# Substitutions in a minibinder directed at phosphodiesterase subunit delta

The target was retinal rod rhodopsin-sensitive cGMP 3',5'-cyclic phosphodiesterase subunit delta.

Target sequence: MSSDEDRAKEILKGFRLNWMNLRDAESGKVLWQGTDDLSMPEVEHEARVPKKILKCKAVSRELNFSSAEQMEKFRLEQKVYFKGQCLEEWFFEFGFVIPNSTNTWQSLIEAAPESQMMPANVLTGNVVIETKFYDDELLVSTSKVRLFYV

Starting minibinder sequence: MRFRNLDGEYWEVYFKFEGRVQTVVFRDVESDEELEREIEEILELLRENGIFDVEVIEIRRRKKQ

Computed backbone of the complex, before any changes:
């Protein structure tokens, strides 16, 4: 077991996603809220989001997380899969994380127009968001969330 | 539940740098001098990592319940 592998395990052990909001970036209206720790890698998570999120040109995401461990450059790589085909990839960088801190991380998510053309009844149950959590180049975890549009 | 570490008195210290605020919790702090040392340790950590323009914008004492 490499020292990188040990470090990644320690970071993950001390990490918690406390809550998340998704808002329509134009109106500020909250579209979805969750308190499940969607960063946990053991299972495929599920999320039920309102169909109208597909009409948003941009979504503001607020992530509240705690970390016992210092991170040098906390960042996310996210892929949107439809029936196993990657439609989009997003990159978000938070930066340095003080050990034993709690933070709210606001990000803007702009969907590609092509992904906004599919109707909810085609997408629901067939979209998986794969999230890779990094400290700089160190992969800390990979998690998956399957979306249902309701 | 993570709130087991909140069963006593604790301090929340708000550090602002690079356009963000990070909240750090310090437990079992017995004096103002000890709190100052804890804060300075964080500031030193930030300097060691190339982060110099740091503002401590708020210090809150919180109680269990």
């Amino acid at each position: 077991m490499s020292s990188d592998e040990d470090r990644a395990k320690e970071i993950l052990k001390g990490f918690r996603l406390n809550w998340m909001n998704l808002r329509d970036a134009e109106s500020g209206k909250v579209l979805w809220q969750g308190t499940d720790d969607l960063s946990m890698p053991e299972v495929e998570h599920e999320a039920r989001v309102p169909k109208k999120i597909l009409k948003c040109k941009a979504v503001s995401r607020e992530l509240n997380f705690s970390s016992a461990e210092q991170m040098e450059k906390f960042r996310l790589e996210q892929k949107v899969y439809f029936k196993g085909q990657c439609l989009e990839e997003w990159f978000f960088e938070f930066g340095f994380v003080i050990p034993n801190s709690t933070n709210t991380w606001q990000s803007l998510i702009e969907a590609a127009p092509e992904s906004q053309m599919m109707p909810a009844n085609v997408l629901t149950g067939n979209v998986v968001i794969e999230t890779k959590f990094y400290d700089d180049e160190l992969l800390v975890s990979t998690s998956k969330v399957r979306l249902f549009y309701v | 539940m993570r709130f087991r570490n909140l069963d006593g008195e604790y301090w929340e210290v708000y550090f602002k740098f690079e356009g963000r605020v990070q909240t750090v919790v310090f437990r079992d702090v017995e004096s103002d001098e000890e709190l100052e040392r804890e804060i300075e340790e964080i500031l030193e950590l930030l300097r060691e990592n190339g982060i110099f323009d740091v503002e401590v914008i708020e210090i809150r004492r919180r109680k269990k319940q």

All structures and effects on binding described here were computed, and none has been checked by experiment.

## Val21Gln

Relative to the starting design, which served as the first reference, Val21Gln was predicted to be damaging. Val21, in the binder's second strand, only grazed target Asn103, and glutamine did the same, so the contacts did not explain the loss. One possibility is that the β-branched valine supported the strand better than a flexible, polar side chain. The substitution was discarded.

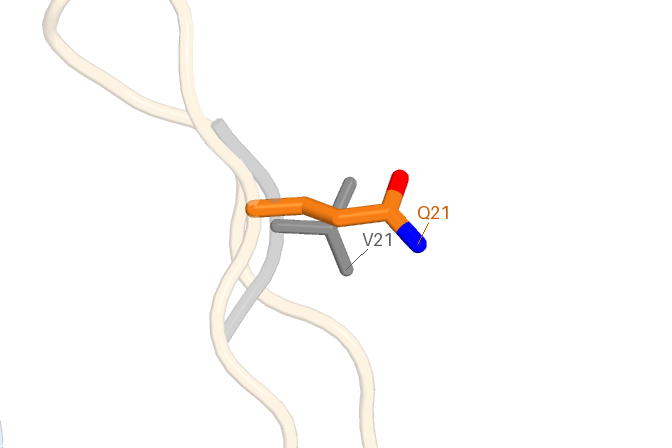
Val21Gln, with the old side chain in gray and the new one in orange; target residues, blue in these close-ups, are too distant to appear here. Only one of the repeated predictions is pictured each time, with dashes for its possible hydrogen bonds; the text counts only contacts that most of the models share.

## Arg4Pro+Thr23Val+Lys64Ala

The mutant Arg4Pro+Thr23Val+Lys64Ala was predicted to be advantageous and became the reference. Binder positions 4 and 64 lay in loops and made no consistent contact with the target before or after the change. Thr23, in the second strand, formed a backbone-to-backbone hydrogen bond with target Thr102, which valine preserved.

Valine has nearly the shape of threonine, with a methyl group in place of the hydroxyl, and is well suited to a strand. Proline can stiffen a loop. The gain may therefore have come from the binder's own conformation, but contacts at these positions did not account for it, and no single substitution could be credited.

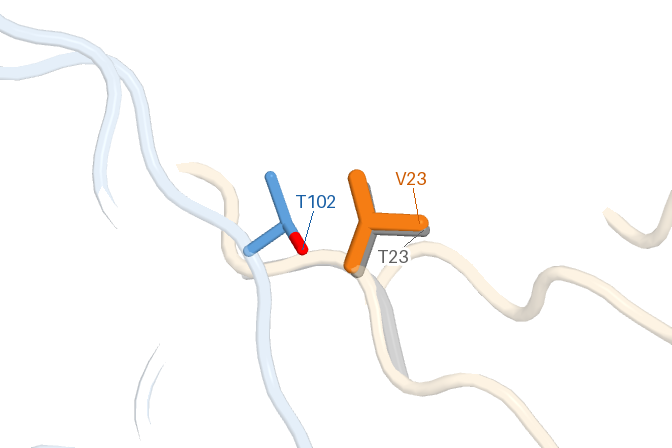
Thr23Val beside target Thr102.

## Arg20Asn+Glu36Leu+Ala64Phe

Combining Arg20Asn+Glu36Leu+Ala64Phe had a damaging predicted effect, and the reference was retained. Arg20, in the binder's second strand, hydrogen-bonded to the backbone of target Glu93 and Phe94 and also rested against Phe94. The shorter asparagine kept the packing but lost the hydrogen bonds.

Binder positions 36, in the helix, and 64, in a loop, had no lasting target contact in either design. The lost bonds may have contributed, but so may the new hydrophobic side chains, which found no partner on the target. This mutant could not separate those effects.

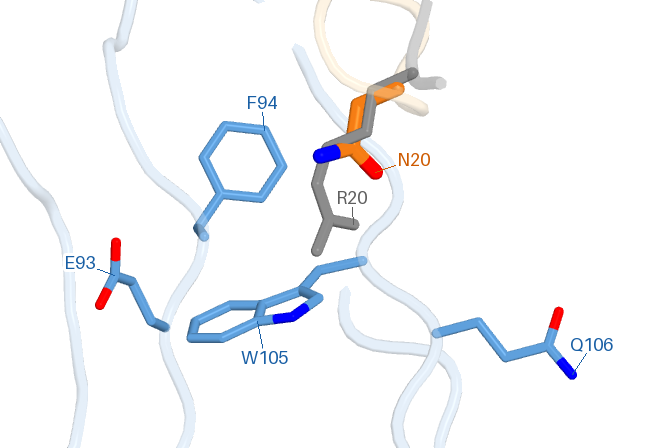
Arg20Asn with target Glu93, Phe94, Trp105 and Gln106.

## Phe17Met+Gln22Phe+Leu46Lys

Phe17Met+Gln22Phe+Leu46Lys was predicted to be severely damaging and was rejected. In the reference, Phe17 of the binder's first strand lay against target Ile98, while Leu46 of the helix covered target Phe96 and Ile98. Binder Gln22, in the second strand, fitted against target Phe94, Ile98 and Asn103 and hydrogen-bonded to the backbone of Phe96 and Ile98.

The mutant could not be placed reliably on the target, so its contacts were unknown. Chemically, phenylalanine cannot reproduce the hydrogen bonds of a glutamine amide, lysine brings charge to a nonpolar patch, and methionine replaces a rigid ring with a flexible chain. Any of these could have contributed.

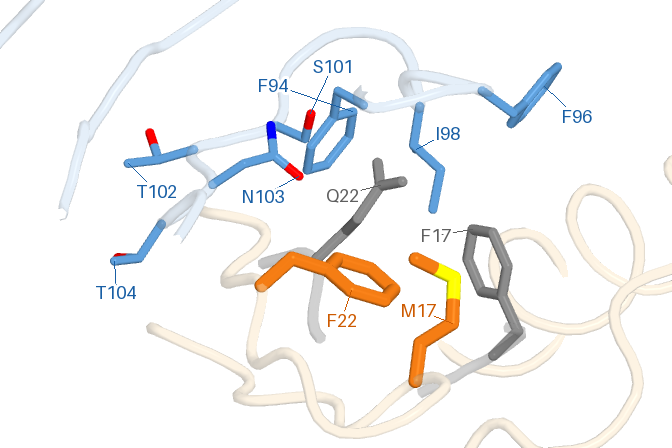
Gln22Phe and Phe17Met with nearby target residues, including Phe94, Phe96, Ile98 and Asn103.

## Val24Gly+Asn49Asp+Ile51Leu

The prediction for Val24Gly+Asn49Asp+Ile51Leu was damaging, which left the reference unchanged. Val24, in the binder's second strand, packed against target Ile98 and Ser101, whereas glycine merely brushed Asn100 and Ser101. At helix position 49, aspartate kept asparagine's contact with target Phe96 but placed a negative charge near target Glu72. Leucine at loop position 51 touched Phe96 as isoleucine had, and binder Ile42 gained a contact with target Pro99.

Lost packing, a more flexible strand and charge repulsion were all plausible causes, although their shares could not be assigned. The additional contact was evidently not enough to compensate.

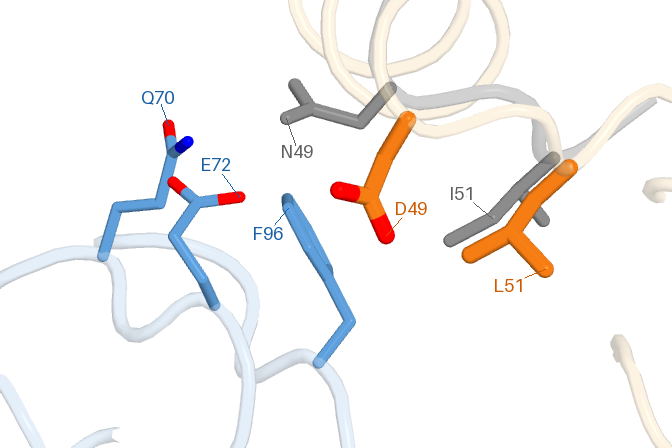
Asn49Asp and Ile51Leu with target Gln70, Glu72 and Phe96.

## Arg2Leu

Arg2Leu was predicted to be tolerated, with essentially no change from the reference. Arg2, in a loop at the binder's amino terminus, had no persistent target contact, whereas leucine settled against target Phe15 and Arg16. Leucine can suit both an aromatic ring and the aliphatic stem of arginine, yet the added contact brought no clear predicted benefit. The substitution was not kept.

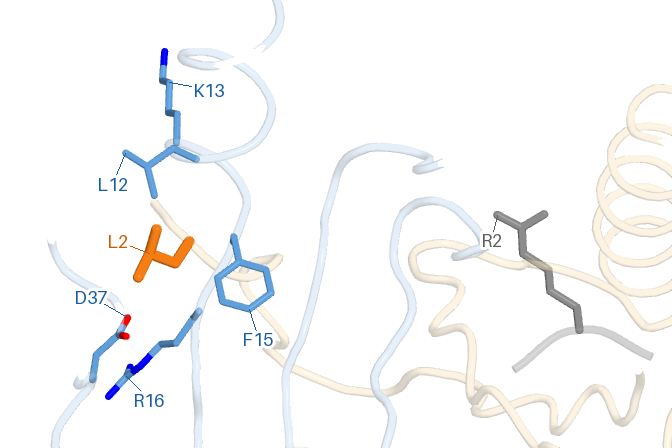
Arg2Leu near target Leu12, Lys13, Phe15, Arg16 and Asp37, with the old binder superimposed on the new pose.

## Phe15Ala+Gln22Ala+Leu46Lys

A severely damaging effect was predicted for Phe15Ala+Gln22Ala+Leu46Lys, and the mutant was discarded. Binder Phe15, in the first strand, had packed against target Ile98, as had binder Gln22 and Leu46. No trustworthy bound arrangement emerged for the mutant.

The alanines removed an aromatic ring and the amide that bonded to the target backbone, while lysine again replaced a leucine facing target Phe96 and Ile98. This mutant and Phe17Met+Gln22Phe+Leu46Lys both lost Gln22 and Leu46. Together they suggested that the cluster around target Ile98 was important, without showing which member mattered most.

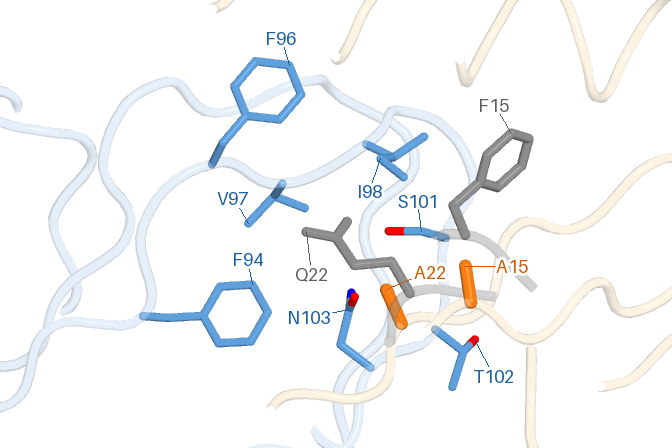
Gln22Ala and Phe15Ala with nearby target residues, including Phe94, Phe96, Val97 and Ile98.

## Arg20Asn+Ile42Leu+Leu45Glu

Against the same reference, Arg20Asn+Ile42Leu+Leu45Glu was predicted to be strongly damaging and was not adopted. Binder Asn20 again stayed against target Phe94 without arginine's hydrogen bonds. In the helix, leucine at position 42 preserved the contact with target Ile98. Binder Leu45 had lain against target Gln70, Phe96 and Pro99, but glutamate made no stable contact there.

A carboxylate is costly to bury against phenylalanine and proline, making Leu45Glu a reasonable suspect. That remained an inference because the substitution was not examined alone.

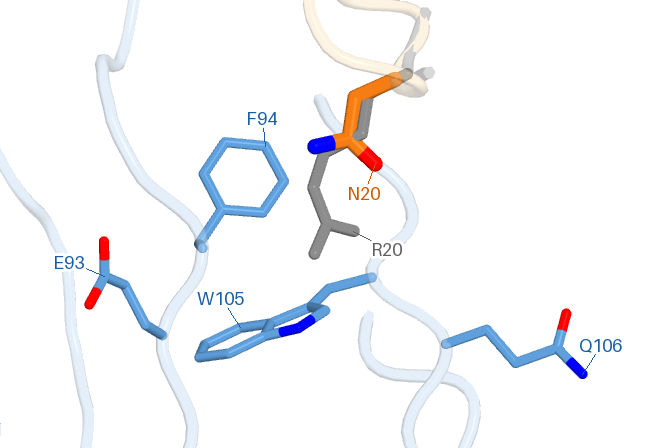
Arg20Asn shown with target Glu93, Phe94, Trp105 and Gln106.

## Val25Pro

The single substitution Val25Pro was predicted to be advantageous, and this mutant became the reference. Val25, in the binder's second strand, had formed a main-chain hydrogen bond with target Asn100. Proline, which lacks an amide hydrogen, lost that bond and touched Asn100 only lightly.

The local contacts thus did not explain the gain. Proline's ring may have held this part of the strand in a shape that suited the rest of the interface. Whatever the cause, judging the substitution by its hydrogen bonding alone would have missed the predicted benefit.

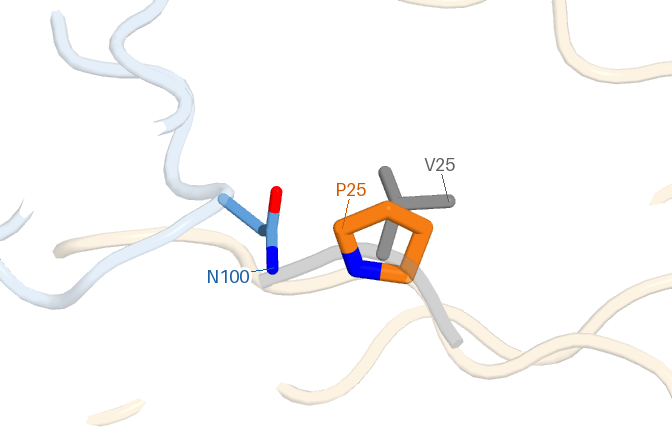
Val25Pro beside target Asn100.

## Glu48Arg

Glu48Arg was predicted to be tolerated, leaving the mutant level with the new reference. Neither side chain at this position of the binder's helix engaged the target consistently, which probably explained why a charge reversal mattered so little. Glu48 was retained.

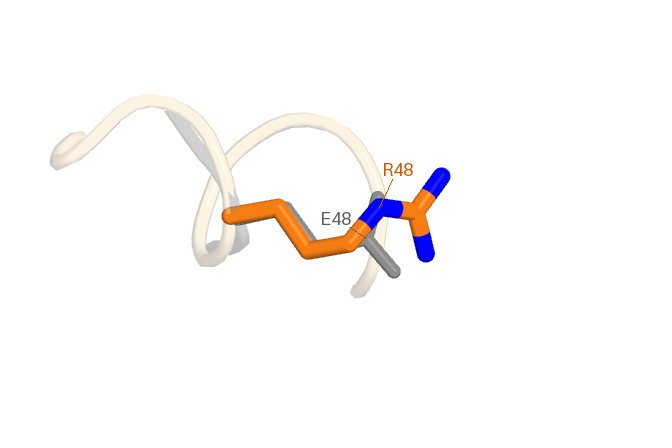
Glu48Arg, with no target residue near enough to be shown.

## Leu43Lys

For Leu43Lys, the predicted effect was neutral, and the reference stood. Neither leucine nor lysine at this helix position held a contact with the target, although the adjacent binder residue Ile42 touched target Ile98. Successive residues in a helix point about 100 degrees apart, so neighbors can have very different roles.

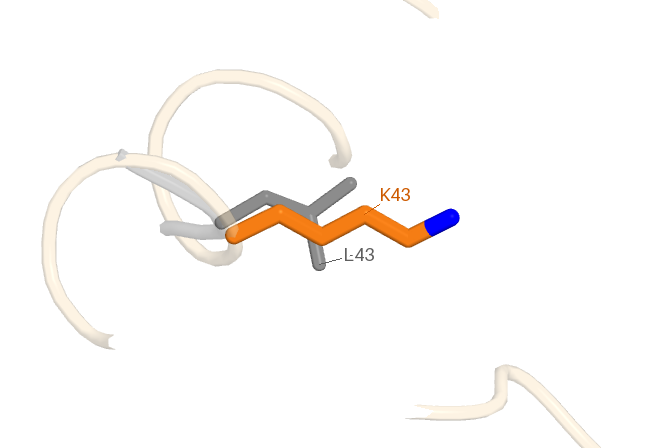
Leu43Lys, with no target residue within drawing distance.

## Arg2Leu+Arg20Asn+Glu48Arg

Taken together, Arg2Leu+Arg20Asn+Glu48Arg was predicted to be tolerated, with no appreciable change, and was not carried forward. Binder Leu2 gained a glancing contact with target Asn18, and position 48 remained uninvolved. Asn20 once more kept its packing against target Phe94 while losing the hydrogen bonds to the Glu93 and Phe94 backbone.

Those bonds therefore appeared dispensable in this setting. The earlier losses involving Arg20Asn may have arisen from its companion substitutions, or Pro25 and the other changes here may have offset a real cost.

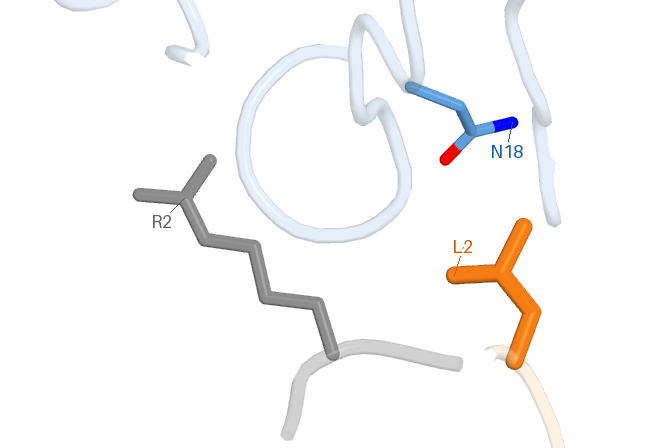
Arg2Leu near target Asn18, with the old binder overlaid on the new pose.

## Ile42Val

Shortening a helix side chain through Ile42Val was predicted to be tolerated, without clear gain or loss. Both isoleucine and valine packed against target Ile98, suggesting that a slightly smaller branched, nonpolar residue was sufficient. The reference kept Ile42.

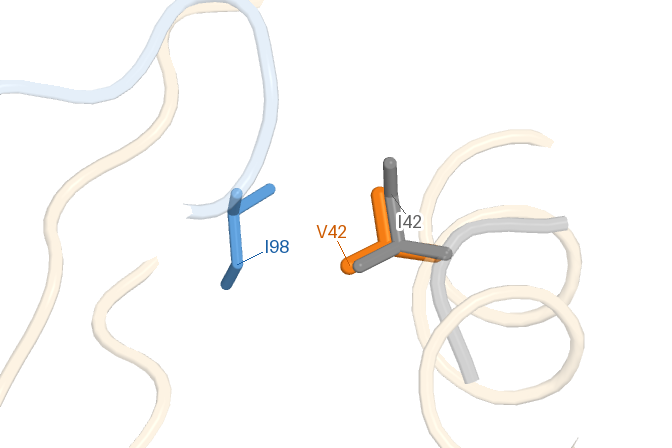
Ile42Val beside target Ile98.

## Arg27Pro

Arg27Pro was predicted to be neutral and was set aside. This binder loop position had no regular target contact with either residue. The loop apparently accommodated both the loss of charge and proline's restricted backbone without benefiting from them.

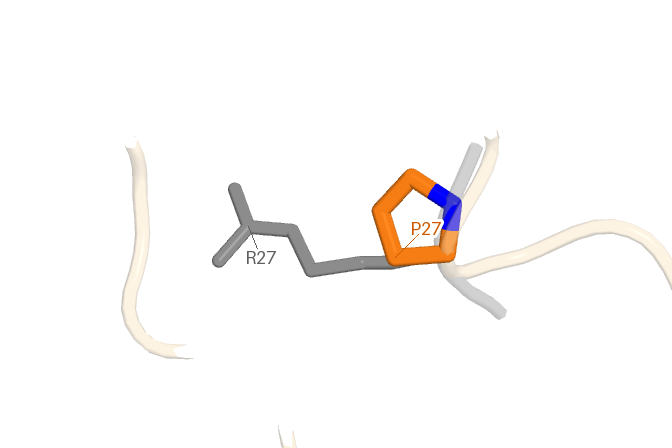
Arg27Pro, with no target residue close enough to appear.

## Arg2Leu with Pro25 present

Introduced alone into the reference carrying Pro25, Arg2Leu was again predicted to be tolerated, with little difference either way. This time neither arginine nor leucine maintained a target contact. Leucine's partners had varied from one mutant to another, which suggested that the binder's amino terminus had no firm docking site. Arg2 was retained.

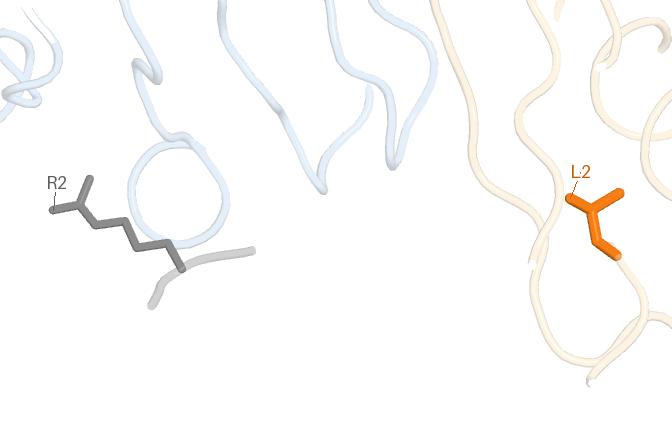
Arg2Leu, with the old binder superimposed on the new pose and no target residue close enough to be shown.

## Met1Gly

Met1Gly was predicted to be tolerated but offered no advantage, so the reference was unchanged. The binder's terminal methionine only skimmed target Arg16, and glycine did likewise. The methionine side chain therefore seemed to contribute little.

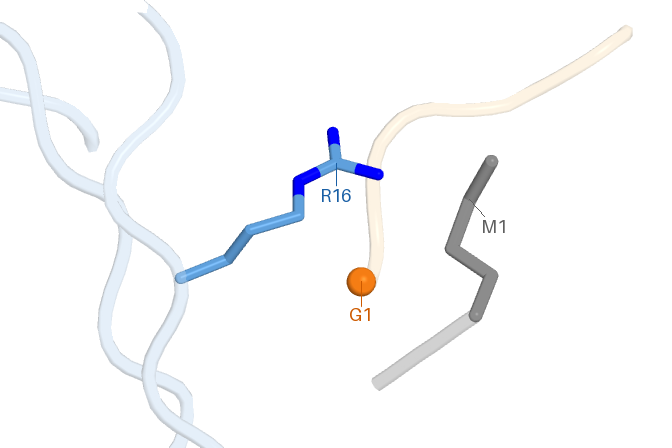
Met1Gly near target Arg16, with the old binder overlaid on the new pose.

## The resulting design and the target's preferences

The best design overall was Arg4Pro+Thr23Val+Val25Pro+Lys64Ala. Relative to the start, this combination was predicted to be highly advantageous, and its interface was modeled with confidence.

Final sequence: MRFPNLDGEYWEVYFKFEGRVQVVPFRDVESDEELEREIEEILELLRENGIFDVEVIEIRRRKAQ

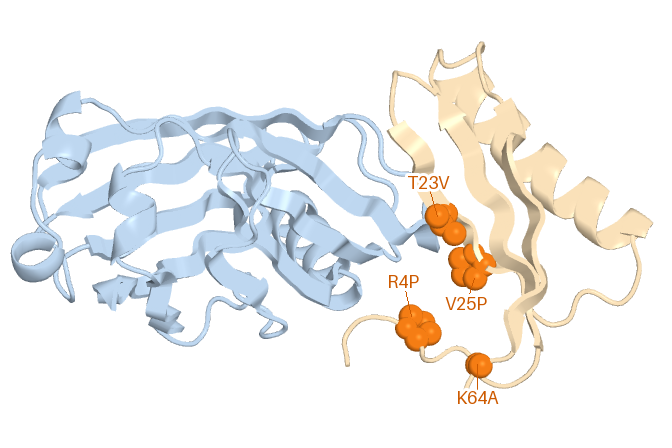
The whole final complex, with the target in pale blue, the binder in pale orange and the side chains that differ from the start as orange spheres.

The predictions favored a largely nonpolar surface around target Phe96, Ile98 and Pro99. In the final model, the binder's aromatic Phe15 and Phe17 and aliphatic Val24, Ile42 and Leu46 surrounded Ile98, and valine served about equally well at position 42. Binder Phe17, Leu46, Ile51 and the uncharged Asn49 met target Phe96, while Leu45 covered target Pro99.

The favored designs also kept polar contacts along the second strand. Binder Gln22 supplied an amide that hydrogen-bonded to target Ser101 and the backbone of Phe96 and Ile98, and the main chain of Val23 paired with target Thr102. Binder Arg20 reached the backbone of target Glu93 and Phe94, although asparagine was tolerated in one combination. Valine was preferred to glutamine at position 21, and proline to valine at position 25.

The predictions disfavored combinations that put charge at binder positions 45, 46 or 49, replaced Gln22, or stripped the side chains from positions 15 or 24, although none of these changes was isolated. Substitutions at positions 1, 2, 27, 43 and 48 made little difference. Both predicted gains came from mutants that preserved the side chains facing target Phe96 and Ile98.